Fitting an antibody Fv to a putative lipoprotein from Magnetospirillum

A surface rich in charged side chains and exposed backbone is already well served by water, and a binder has to make up for the hydrogen bonds it displaces. The site on this putative lipoprotein from Magnetospirillum posed that problem, with arginines and aspartates set in and around a glycine-rich loop.

Target sequence: MTRIASVVLFAILAACAPRPEAEPVVVELVFGLSTGRGGDVAAGNWESFLNDVLVRKSPGFTVMDCQGGWMSDGAVVRERCKYVIVMTDRAGLPALAEAVNAYRRRFDQDSVLWMERPCPPDQCRFETGPVLP

Starting Fv: VH: DVQLQESGPSLVKPSQTLSLTCSVTGDSVTSNGWSWIRKFPGNRLEYMGYVSRDGFTFYNPSLKSRISITRDTSKNQYYLDLNSVTTEDTATYYCANGKLVYWGQGTLVTVSA VL: DIVLTQSPATLSVTPGNSVSLSCRASQSVDKRLHWYQQKSHESPRLLIKFASTRLSGIPSRFSGSGSGTDFTLSINSVETEDFGMYFCQQTGGSLLTFGGGTKLEIK

All structures and outcomes described here were predicted computationally, and none was tested by experiment. Binder residues carry the prefix VH or VL, while unprefixed residues belong to the target. Numbering runs sequentially along each chain and follows no antibody scheme. Each variant was made from the template, meaning the best design up to that point, and compared with it.

1. VL G92W/S94T replaced a glycine that grazed Asp40 and a serine that lay against Ala42 and hydrogen-bonded through its backbone to Arg37. Relative to the starting template, the pair made the predicted interaction much stronger. VL Trp92 rested on Arg80 and bonded to it through its backbone, while VL Thr94 kept the serine's contacts and added Asp40. VL Arg32 gained a salt bridge to Asp40, although some hydrogen bonds were lost elsewhere. An indole ring suits arginine's flat, charged end and may have helped, but neither replacement was tested alone. This variant became the template.

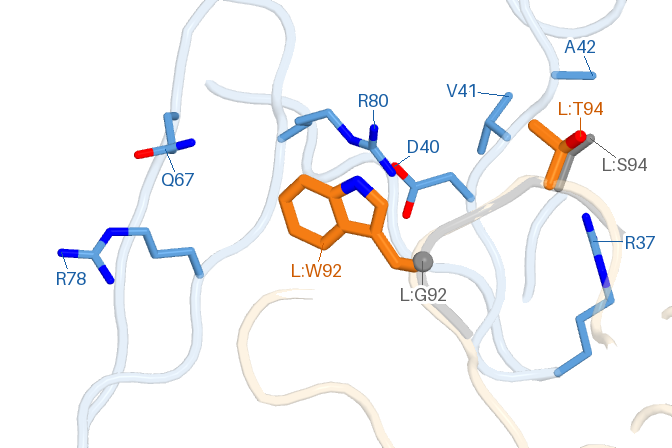
VL G92W/S94T near Arg37, Asp40, Ala42 and Arg80, with old side chains gray, new ones orange and target residues blue. Throughout, dashed lines are the polar contacts of just the one model drawn; the text goes by what most predictions agree on, which may be fewer bonds.

2. VH G98Q added a side chain where glycine had only brushed Gly36 and Arg37. Per the model, it probably lowered affinity sharply, and it was not kept. The glutamine made only glancing contacts. VH Lys99 gained bonds to Arg37 and Asp108, but VH Tyr50 lost both partners and VH Tyr47 left Arg37. In this template, the extra bulk apparently unsettled its neighbours.

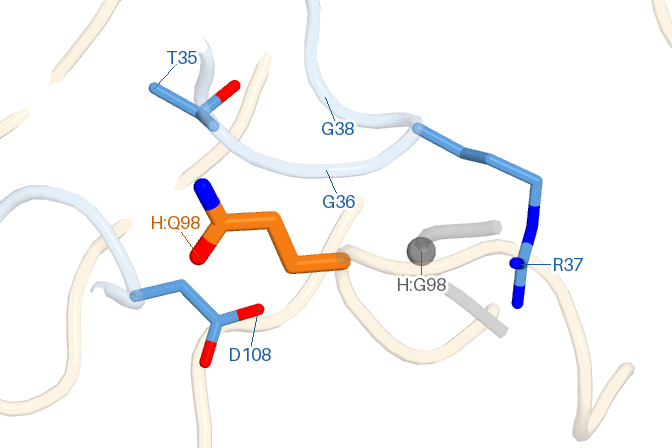
VH G98Q beside Thr35, Gly36, Arg37 and Gly38.

3. VH G98D with VL L96P changed the same glycine and a leucine that lightly touched Arg37 and Gly39. The combination was a predicted loss for binding and was set aside. VL Pro96 settled against Gly38 and Gly39, but VH Asp98 sat close to Asp108, and aromatic contacts with Arg37 were lost. Repulsion between the carboxylates was a plausible cause, though the proline may have contributed.

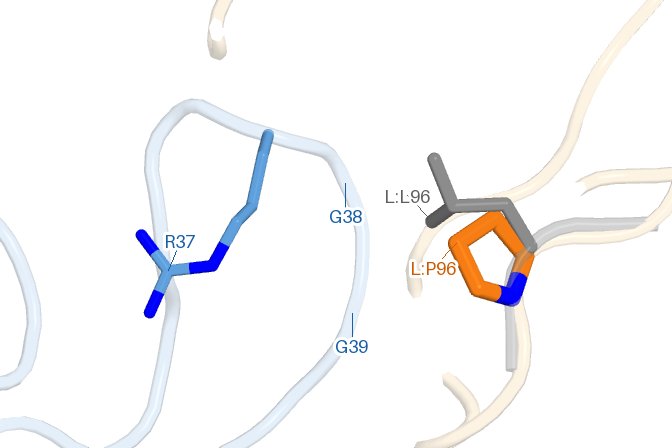
VL L96P beside Arg37, Gly38 and Gly39.

4. VH S52H replaced a serine that hydrogen-bonded to the backbone of Arg106. Given this replacement, the model expected greatly diminished binding, so the template stood. The histidine reached Thr35 and bonded to Asp108, but the serine's bond was gone, as was the salt bridge from VH Asp54 to Arg105. The ring was probably too large to preserve the fit of CDR-H2.

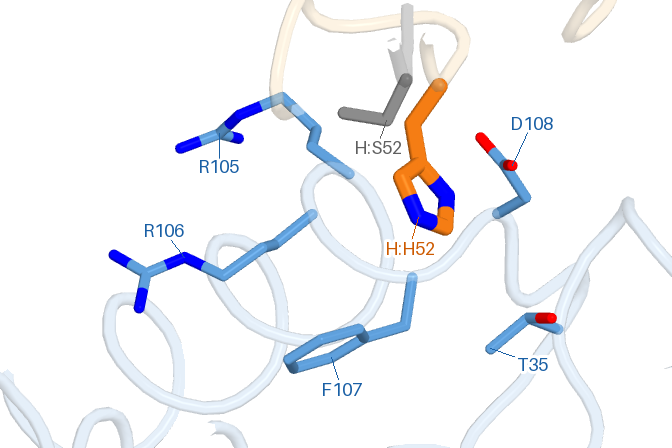
VH S52H with Thr35, Arg105, Arg106 and Asp108.

5. VH F58V removed a ring that leaned on Arg37. Compared with the template, it made the modelled interaction stronger, and it was carried forward. The valine merely skimmed Asn45, and VL Arg32 regained a hydrogen bond to Ser34. That bond had also appeared in variants 2 and 4, so the contacts did not explain the gain.

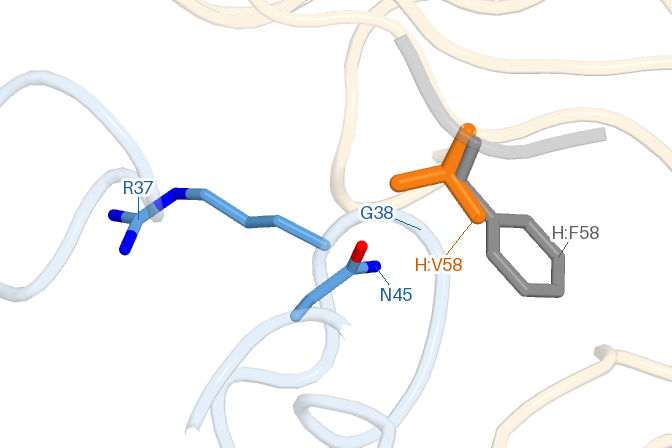
VH F58V with Arg37, Gly38 and Asn45.

6. VH D54L/G98D came with VL G93V/L96I. VH Asp54 had formed a salt bridge with Arg105, VL Gly93 had bonded backbone to backbone with Asp40, and the other two had skirted the glycine-rich loop. According to the model, the set probably cut affinity severely, and it was dropped. The Fv could not be placed reliably, leaving no new contacts to read. Losing the charge pair or crowding the glycine position could have been responsible.

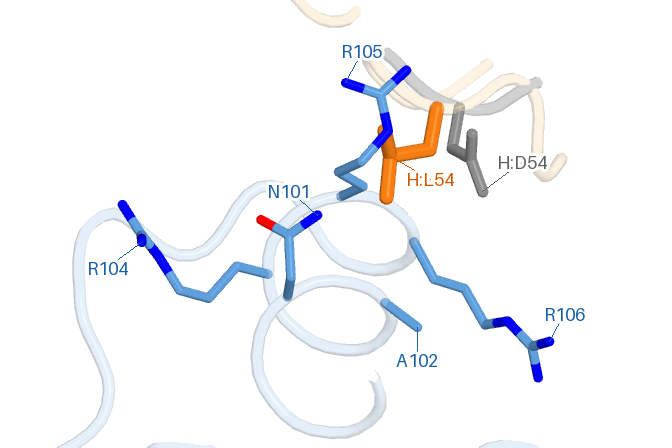
VH D54L near Arg104, Arg105 and Arg106, with the variant laid onto the template's pose.

7. VH V58F came with VL K31A/T53V/W92S. The VH valine had lain near Asn45, while in VL the lysine had touched Ala75, the threonine had bonded to Ser72, and the tryptophan had covered Arg78 and Arg80. Together they were a large computed loss for binding and were discarded. VL Val53 met Asp73, but the other new residues made only faint contacts, and VL Asp30 lost its hydrogen bond and packing with Arg78. Removing the indole and undoing variant 5 were both likely costs.

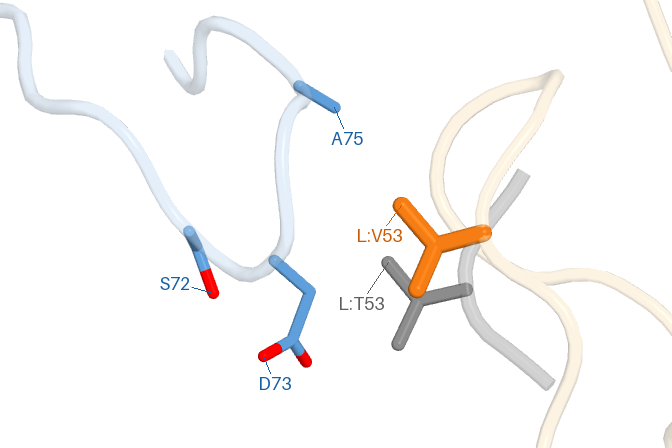
VL T53V beside Ser72, Asp73 and Ala75.

8. VH Y50K/F56S came with VL G93A/T94K. VH Tyr50 had engaged Arg37 and Asp108, and VH Phe56 had spanned Asn45, Arg106 and Phe107. Both VL residues had contacted Asp40, and the threonine also Ala42. With these replacements, the model expected far poorer binding, and the template was retained. No dependable arrangement of the complex emerged. Stripping two rings while adding lysines near an arginine-rich surface may have cost both packing and charge compatibility.

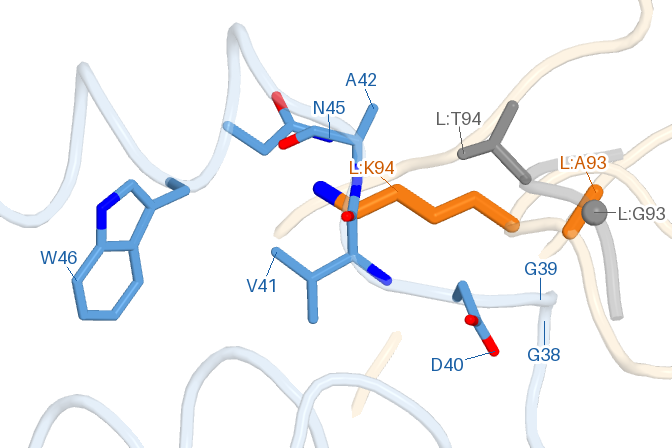
VL G93A/T94K near Gly39, Asp40 and Ala42, with the variant laid onto the template's pose.

9. VH Y50W/G98Q with VL T94E/L96T replaced the tyrosine on Arg37 and Asp108, the threonine on Asp40 and Ala42, and the glycine and leucine at the edge of the glycine-rich loop. Relative to the template, they made the predicted interaction stronger, and all four were carried forward. VH Trp50 lay against Thr35, Phe107 and Asp108, and VH Gln98 hydrogen-bonded to the side chain and backbone of Thr35. VL Glu94 bonded to the backbone of Ala43, and VL Thr96 fitted against Gly38. The glutamine had been harmful alone in variant 2, so its effect seemed to depend on its neighbours, perhaps the new tryptophan. No single replacement could be credited.

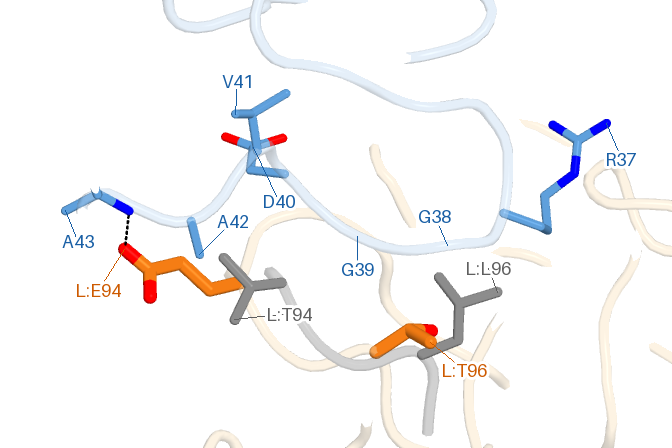
VL T94E/L96T with Gly38, Asp40, Ala42 and Ala43.

10. VH N32D/S52T/F56Y came with VL R32Q. In VH, the asparagine had grazed Asp108, the serine had bonded to Arg106, and the phenylalanine had covered Asn45, Arg106 and Phe107. VL Arg32 had paired with Asp40. Per the model, these changes probably lowered affinity greatly, and they were not adopted. The binding geometry was too uncertain to interpret. A new acid near Asp108, a lost salt bridge and crowding at VH position 52 were all possible causes.

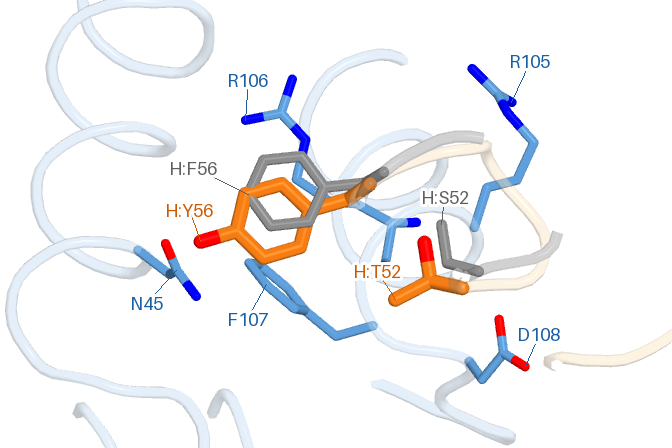
VH S52T/F56Y near Asn45, Arg106 and Phe107, with the variant laid onto the template's pose.

11. VH R53L replaced an arginine that formed a salt bridge with Asp108 and bonded to the backbones of Arg104 and Gln109. It was roughly binding-neutral in the prediction, and the template kept its arginine. The leucine rested on Arg105 and made a backbone hydrogen bond with it, while VH Gly33 lost its bond to Asp108. The new contacts may have compensated, or the arginine's bonds may have barely repaid the cost of shedding water.

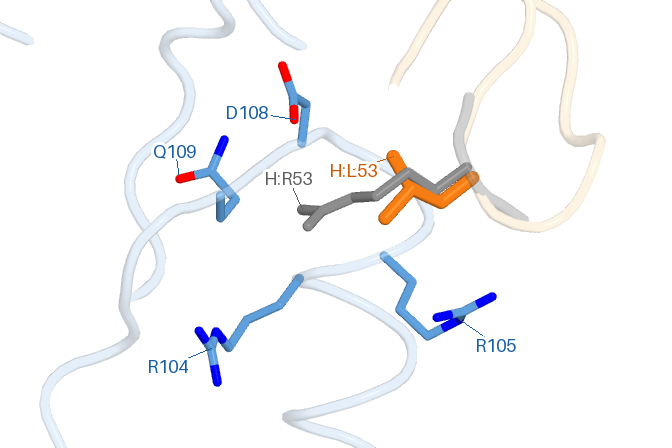
VH R53L with Arg104, Arg105, Asp108 and Gln109.

12. VH N32R/R53Y with VL R32N/G93I altered two VH residues facing Asp108 and two VL residues holding Asp40. Given this set, the model expected much diminished binding, and the template stayed. It found no trustworthy placement for the Fv. Since VH Arg53 had proved replaceable by leucine, disruption around Asp40 was a reasonable suspect, though the VH replacements could not be cleared.

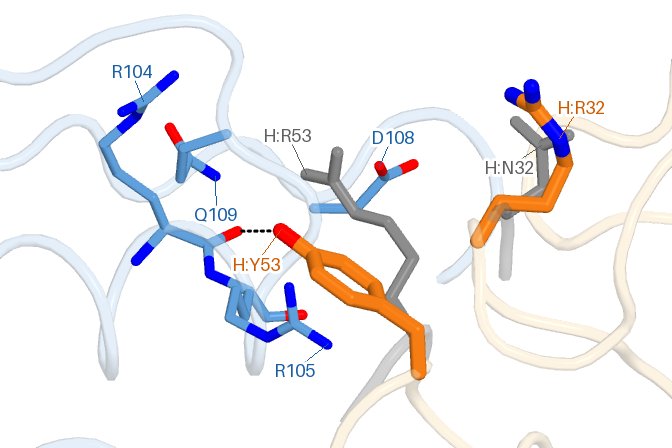
VH N32R/R53Y near Arg104, Arg105, Asp108 and Gln109, with the variant laid onto the template's pose.

13. VL T53D/E94G changed a threonine touching Ser72 and Asp73 and the glutamate touching Ala42 and Ala43. Against the template, the pair made the computed interaction weaker, and it was rejected. VL Asp53 kept the threonine's contacts, whereas VL Gly94 lost the glutamate's and only brushed Gly38 through Asp40. That loss may have explained the result, as may placing an acid beside Asp73.

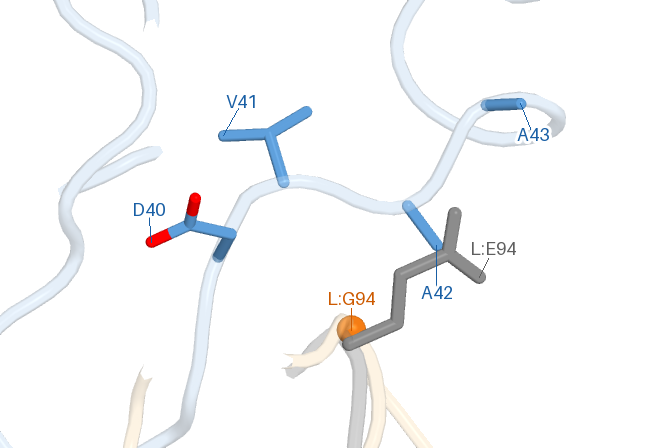
VL E94G beside Asp40, Val41, Ala42 and Ala43.

14. VH V101I came with VL F50G/T91I/E94T. VH Val101 had just reached Arg37, VL Phe50 had lain on Trp70 and Val77, VL Thr91 had pressed against Arg37, and VL Glu94 had held Ala42 and Ala43. The variant was a large predicted loss for binding and was not kept. VL Ile91 still met Arg37 and VL Thr94 touched Asp40 and Ala42, but the other two made no lasting contact, and the VH hold on Asp108 loosened. Uncovering the hydrophobic patch at Trp70 probably contributed.

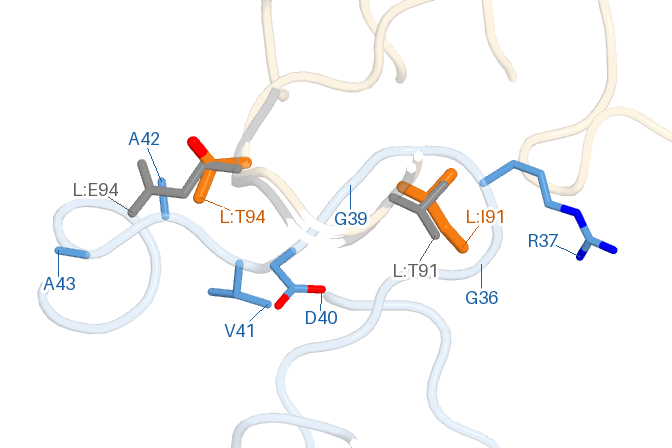
VL T91I/E94T with Arg37, Asp40, Ala42 and Ala43.

The best design overall was variant 9, which differed from the start by VH Y50W/F58V/G98Q and VL G92W/S94E/L96T. It was predicted to bind far better than the starting Fv, with a confidently modelled interface.

Final Fv: VH: DVQLQESGPSLVKPSQTLSLTCSVTGDSVTSNGWSWIRKFPGNRLEYMGWVSRDGFTVYNPSLKSRISITRDTSKNQYYLDLNSVTTEDTATYYCANQKLVYWGQGTLVTVSA VL: DIVLTQSPATLSVTPGNSVSLSCRASQSVDKRLHWYQQKSHESPRLLIKFASTRLSGIPSRFSGSGSGTDFTLSINSVETEDFGMYFCQQTWGELTTFGGGTKLEIK

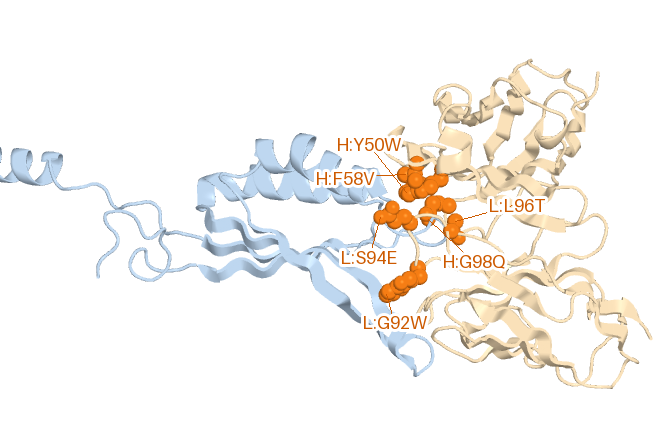
The whole final complex, with the target pale blue, the binder pale orange and side chains that differ from the start shown as orange spheres.

The predictions favored aromatic side chains spread across the site: VL Trp92 on Arg80, VL Phe50 on Trp70 and Val77, and VH Trp50 and VH Phe56 around Phe107. Complementary charges accompanied them, with VH Asp54 facing Arg105, VL Asp30 facing Arg78 and VL Arg32 facing Asp40. Exposed target backbone was best met by a small serine at VH 52, glycine at VL 93, and the polar set of VH Gln98, VL Glu94 and VL Thr96, which arrived together with VH Trp50. Most of these preferences were inferred from combined replacements. Single replacements showed that VH 58 did better with valine than phenylalanine and that VH 53 accepted leucine as well as arginine.

The predictions argued against bulk at VH 52 and against introducing VH Gln98 on its own. Less directly, they disfavored enlarging VL Gly93, putting acids beside Asp108 or Asp73, breaking the salt bridges to Arg105 and Asp40, and removing the rings that covered Arg80, Trp70 and Phe107.